Scientist: How does a small protein grip a site where strand backbone and greasy side chains lie among charges and loops? The target is LptC, the periplasmic protein of the LPS export ABC transporter, from Bacteroidota, possibly just one domain of it.

Its sequence is: MTNVLLYKRLLKAVLLTGCFFVCACENDMHQVEALSKRTTAVEEALNVESYLSQGAVVKAKLIAPLMLRIQSDTPAYEFPKTLHVDFYNDSTQVESQLFARYGRYMQNQNKVLLQDSVIVFNIKGDTLRTNELWWDQNKGNFYTDKPVSIHKGHSDIINAIGMTATQDLEDINLFKIQPSTYLHVADSTLPE

The starting 63-residue minibinder is: MTDMERILANAASSDSYIAIKKEKLDDGTEYKVEVEDFDEKIRYTLYFDLDGKLIDAKISPID

Colleague: The structures and binding effects here are a computer's presumably reasonable guesses, not measurements. The binder's strand 4 pairs backbone to backbone with target I172, L174, K176 and I177. Binder Y44, on strand 3, hydrogen-bonds to target D156, while helix 1 lies against the target loop around V185. Every swap is in the binder, and each candidate is compared with the reference, the best design so far.

Scientist: What happens with Y17F, E40Y, I42A and I55M?

Colleague: They are predicted to impair binding. Loop residue Y40 gains packing on target K152, G153 and H184, and M55 keeps the backbone pairing. But F17 loses target H184 and V185, A42 no longer reaches target K152, and binder P61 leaves target E170. The losses seem to outweigh the new aromatic contact.

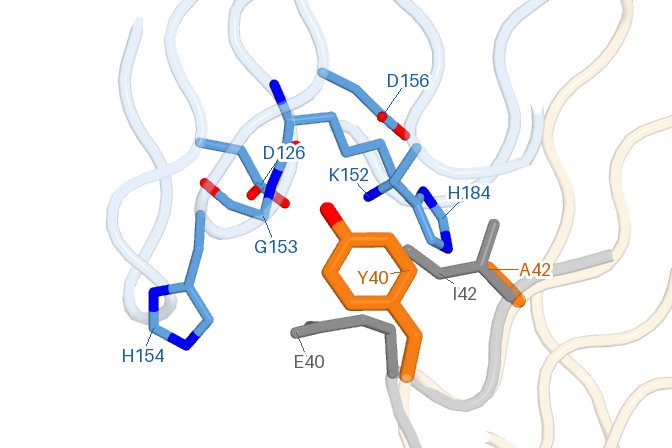
E40Y and I42A near target K152, G153 and H184, with old side chains gray, new ones orange and target residues blue. Each close-up shows one of several predicted models, with close polar atoms joined by dashes; a bond that most other predictions lack is treated as absent in the text.

Scientist: And N10F, Y44V, A57F and I59F?

Colleague: The calculation strongly disfavors them and finds no reliable docking. Phenylalanine cannot make binder N10's side-chain hydrogen bond to the target V185 backbone, nor valine Y44's bond to target D156. Two new rings on strand 4 may also crowd the pairing.

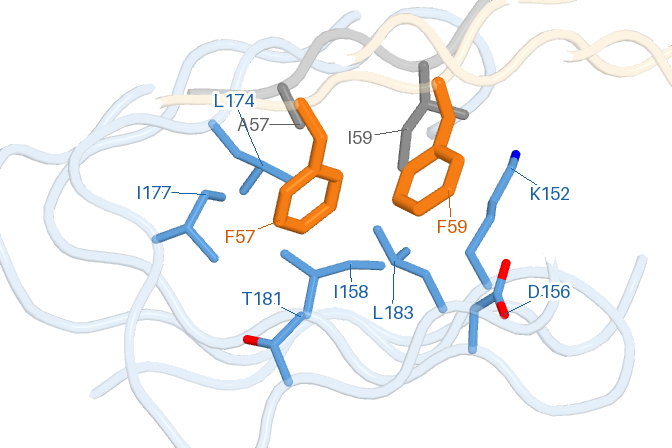
I59F and A57F, laid onto the earlier pose, near target K152, I158 and L174.

Scientist: What about I7Y, D56V, A57L and P61A?

Colleague: They are predicted to impair binding greatly. Y7 still touches target A186, A61 gains a backbone bond to target E170, and L57 adds packing on target I158, L174, I177 and L183. V56 loses the hydrogen bond to target K176, and binder D3 leaves target L190. The contacts hardly explain so large a drop, but extra hydrophobic packing is evidently no guarantee.

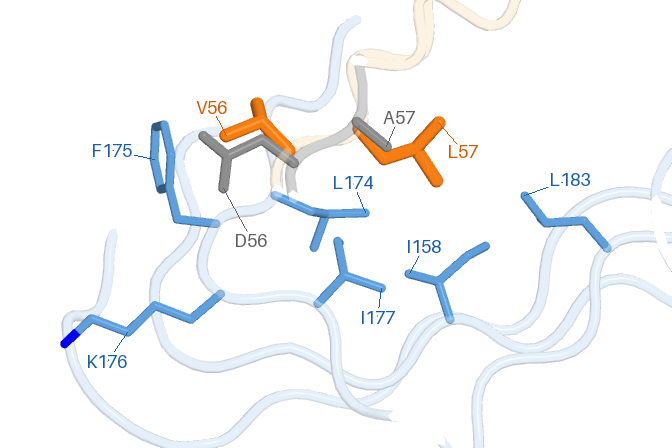
A57L and D56V beside target I158, L174, F175 and K176.

Scientist: Suppose the swaps are I42T, L46I, A57T and K58R.

Colleague: That candidate is heavily disfavored, with no dependable pose. T42 offers less hydrophobic surface than the isoleucine that rests on target K152. T57 puts a branched side chain where the binder pairs with target L174. Either could matter, and neither is isolated.

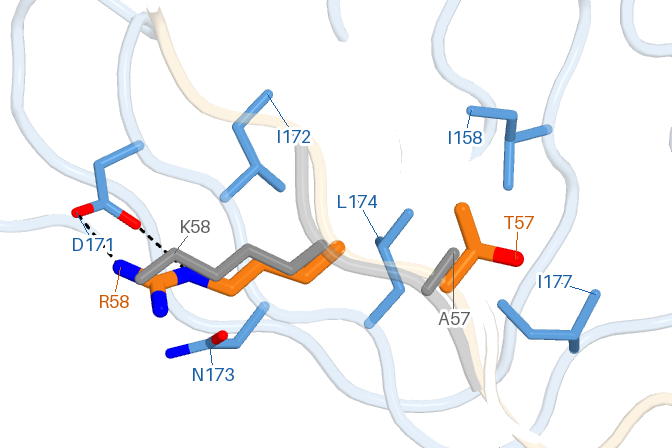
A57T and K58R near target D171, N173 and L174.

Scientist: How do D37N, K53H, A57H and I59Y fare?

Colleague: Binding is predicted to be much impaired, and the complex is uncertain. N37 removes the charge from strand 2's hydrogen-bond partner for target H184. H57 and Y59 bring bulky, partly polar rings toward target L174 and I158, which may prevent the strands from closing together.

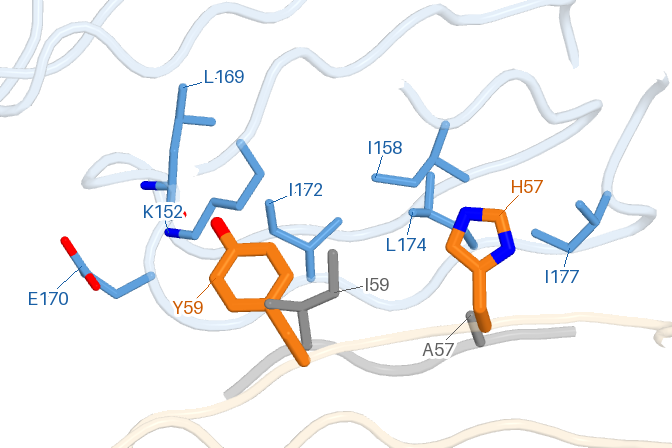
I59Y and A57H, overlaid on the earlier pose, near target K152, I158 and L174.

Scientist: What do I7V, S13N, E30Q and I55V do?

Colleague: They are predicted to improve binding, and all four enter the reference. V7 keeps the helix against target A186, and V55 keeps the backbone bonds to target K176 and I177. Neither N13 nor Q30 steadily touches the target. Valine suits a strand, but the unchanged contacts leave the gain unexplained.

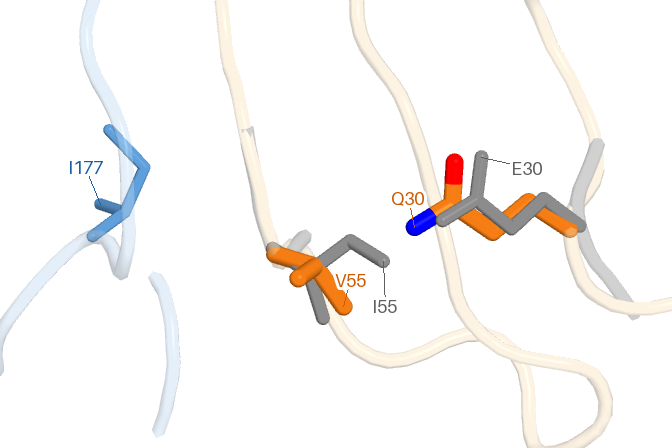
I55V and E30Q, with target I177 drawn.

Scientist: From there, what about S16H, I18E, K58R and I59L?

Colleague: The calculation favors this set, which becomes the reference. R58 keeps the packing on target N173 and adds a salt bridge to target D171, a plausible benefit of arginine's broad charged tip. L59 gives up target I158 but retains K152 and the backbone bond to I172. Binder E40 also gains contact with target G153 and H154, while H16 and E18 make no lasting contact.

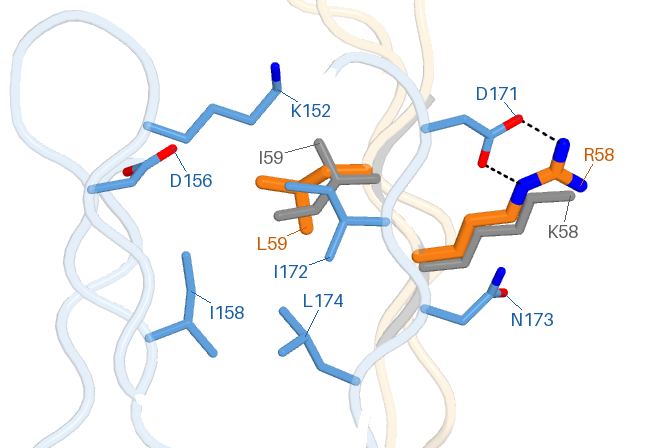
I59L and K58R beside target K152, I158, D171 and N173.

Scientist: And D37Q, Y44H, A57F and R58E?

Colleague: These are predicted to impair binding severely, leaving no trustworthy pose. E58 replaces the salt-bridge partner of target D171 with a like charge. Q37 and H44 alter the groups that hydrogen-bond to target H184 and D156, and F57 again adds bulk to the paired strand.

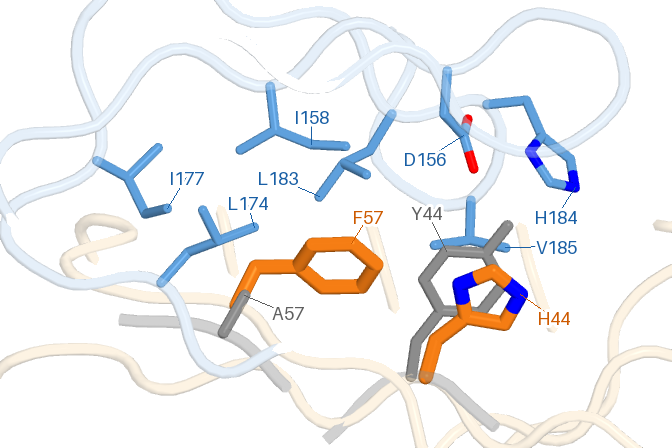
A57F and Y44H, placed on the earlier pose, near target D156, L174 and H184.

Scientist: What comes of V7I, A9W, Y44D and D56M?

Colleague: The calculation disfavors them. Binder Y44 bonds to target D156 and packs on L183, H184 and V185, whereas D44 just puts a negative charge near that aspartate. M56 loses the bond to target K176, and binder V35 and D37 lose their contacts. Helix 1 gains some, including a salt bridge from R6 to target D187, apparently too little to compensate.

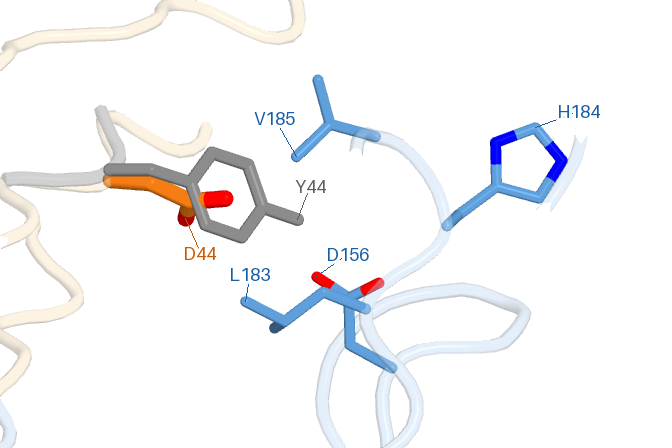
Y44D next to target D156, L183, H184 and V185.

Scientist: How about N13Q, Y44H, L54F and L59M?

Colleague: That combination is strongly disfavored, and its placement is unreliable. Histidine is shorter than tyrosine and may not span both target D156 and the patch around V185. F54 and M59 also reshape the side chains resting on target I177 and K152, so the blame cannot be assigned.

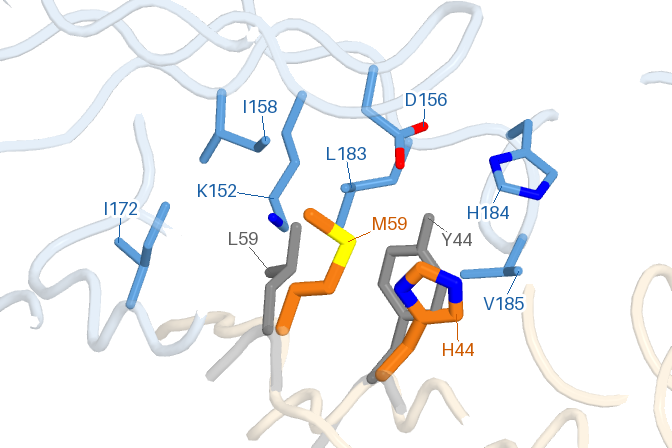
L59M and Y44H, superimposed on the earlier pose, near target K152, D156 and H184.

Scientist: And Y44H together with N13M, V55A and L59V?

Colleague: Again the swaps are predicted to impair binding greatly, with no convincing complex. H44 is a recurring suspect, though never tested alone. Alanine at 55 is a poorer strand former than valine, and the shorter V59 may fall short of target K152.

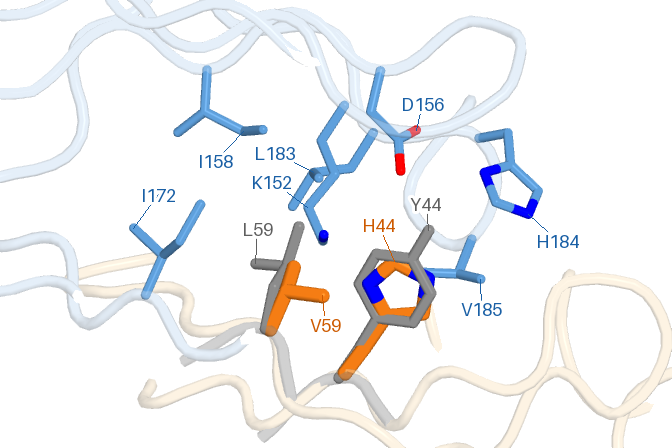
Y44H and L59V, set on the earlier pose, near target K152, D156 and I158.

Scientist: What about the modest changes V7A, V35I, I42L and A57S?

Colleague: They are sharply disfavored, and no pose is credible. The first three alter packing on target A186, V185 and K152. S57 adds only a hydroxyl, but in hydrophobic surroundings near target L174. If position 57 is responsible, it seems sensitive to more than sheer bulk.

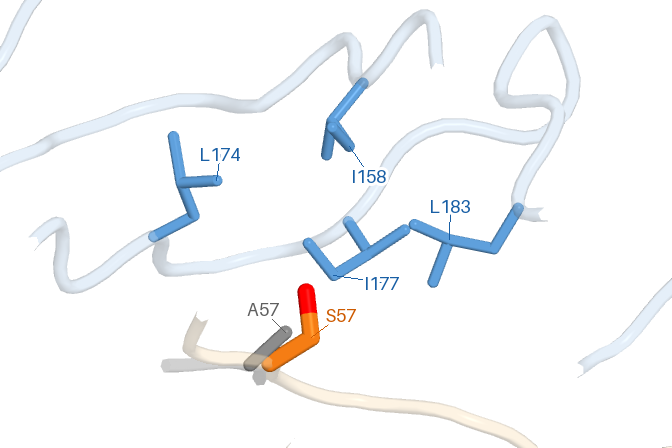
A57S, laid onto the earlier pose, near target I158, L174, I177 and L183.

Scientist: What follows from A9E, L54I, D56N and L59N?

Colleague: The candidate is predicted to impair binding substantially and does not dock reliably. N59 puts a polar amide where leucine packs on target K152, possibly unsettling the backbone bond to target I172. I54 changes the shape meeting target I177, and N56 removes a charge beside target K176.

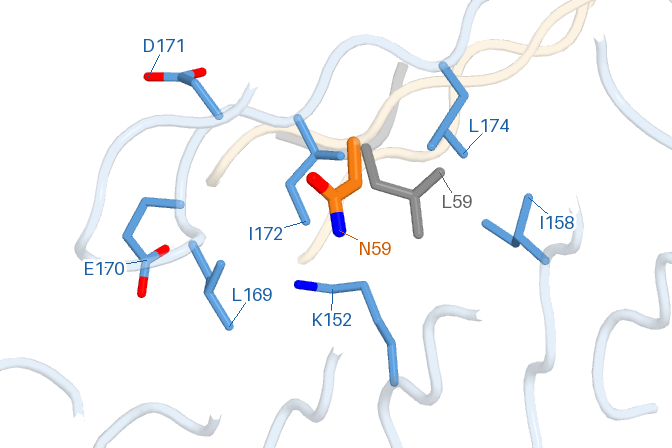
L59N near target K152, I158 and I172.

Scientist: And D56N with E34V, R58K and S60R?

Colleague: Predicted binding is essentially unchanged, so the reference stays. N56 keeps the packing on target F175 and the hydrogen bond to the K176 backbone, so the charge seems dispensable. K58 loses the salt bridge to target D171, but R60 makes one instead, perhaps offsetting the loss. V34 has no steady contact.

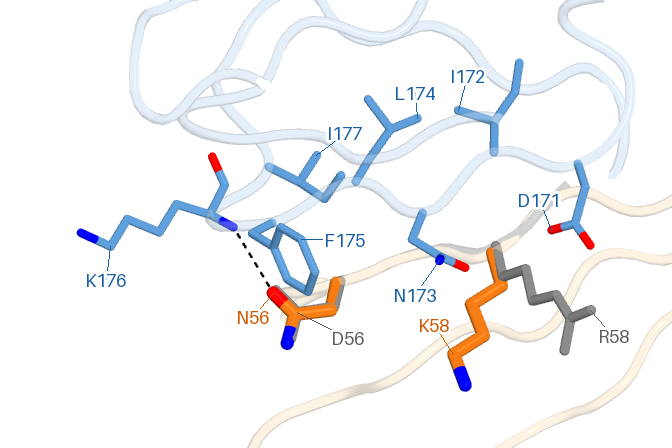
D56N and R58K along target D171, N173, F175 and K176.

Scientist: What of R6Y, V35R, L46A and L54F?

Colleague: The calculation disfavors them by a wide margin, giving no secure pose. R35 brings a long, charged side chain where valine packs on target V185. Y6 and F54 replace residues touching target A186 and I177. L46 only grazes the target, so A46 might instead weaken the binder's own core.

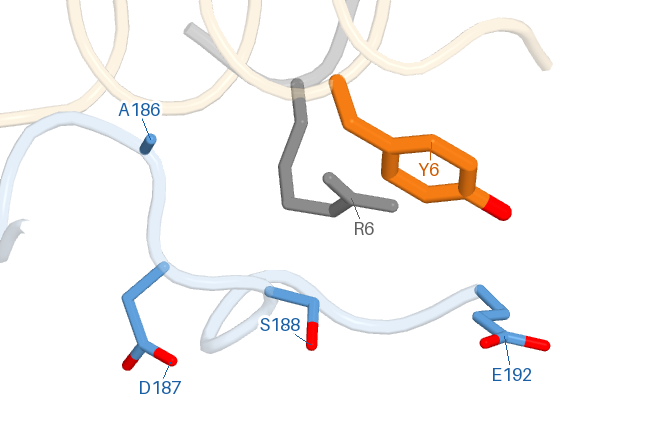
R6Y, overlaid on the earlier pose, near target A186, D187 and S188.

Scientist: How do Y17L, A19L, E34I and E40D turn out?

Colleague: They are predicted to improve binding and are carried forward. The shorter D40 hydrogen-bonds to target H154 itself, where glutamate bonds to its backbone. L17 keeps target V185 but leaves H184, and binder V35 loses V185. L19 and I34 make no steady target contact and might help the binder's sheet, though no swap can take sole credit.

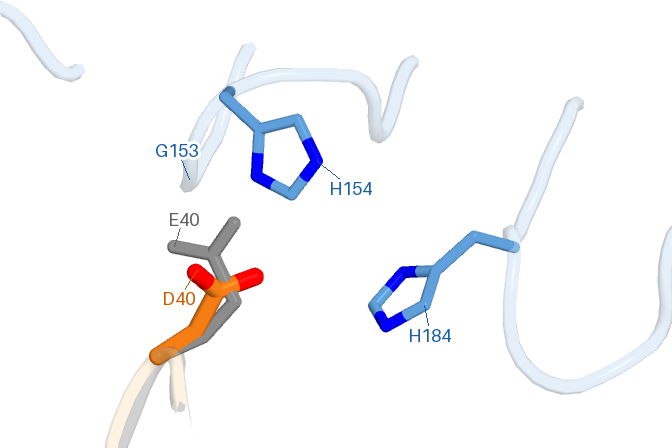
E40D beside target G153, H154 and H184.

Scientist: And R6Y, D40L, Y44L and P61K?

Colleague: Binding is predicted to be badly impaired, with the docking left in doubt. The leucine side chains cannot make the hydrogen bonds from binder D40 to target H154 or from Y44 to target D156. Y6 and K61 also replace residues packed on target A186 and D171.

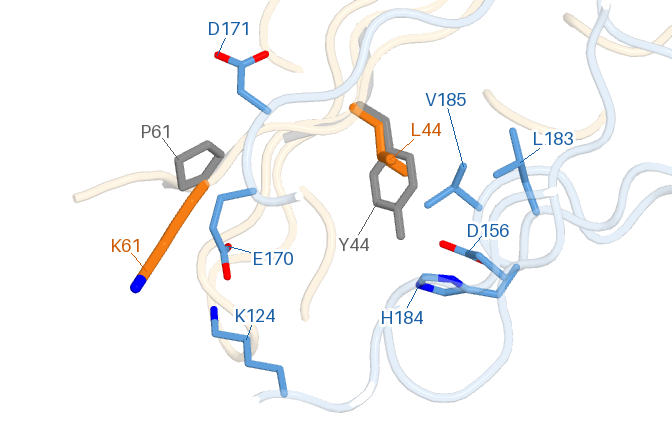
Y44L and P61K near target D156, E170, D171 and H184.

Scientist: Which design comes out best overall?

Colleague: The one carrying I7V, S13N, S16H, Y17L, I18E, A19L, E30Q, E34I, E40D, I55V, K58R and I59L. The calculation favors it strongly over the start and models its interface with confidence.

Its sequence is: MTDMERVLANAANSDHLELIKKEKLDDGTQYKVIVEDFDDKIRYTLYFDLDGKLVDARLSPID

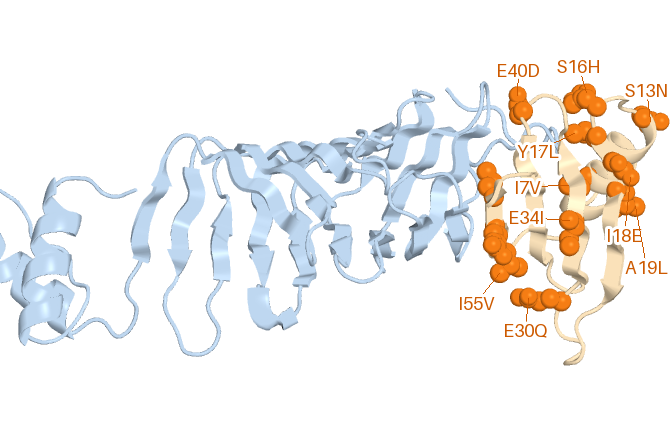
The final complex, with the target pale blue, the binder pale orange and side chains that differ from the start as orange spheres.

Scientist: So what does this target want from a binder?

Colleague: The predictions favor intact backbone pairing from binder positions 55, 57 and 59 to target I172, L174, K176 and I177. Along that strand they favor valine at 55, aspartate or asparagine at 56, alanine at 57, leucine at 59, and arginine at 58 or 60 to meet target D171.

Alongside, they favor tyrosine at 44, which both hydrogen-bonds to target D156 and packs on L183 to V185. Binder D37 and D40 supply polar partners for target H184 and H154, while I42 and L54 give aliphatic packing on target K152 and I177. The target loop at V185 and A186 takes binder N10's hydrogen bond and packing from V7 and L17.

Every candidate replacing binder A57, Y44, I42 or L54 is disfavored, as are those with aromatic or polar residues at 59, or with acids at 44 or 58 facing the target's aspartates. Those are the changes to avoid, though each comes with other swaps, so its individual cost remains an inference.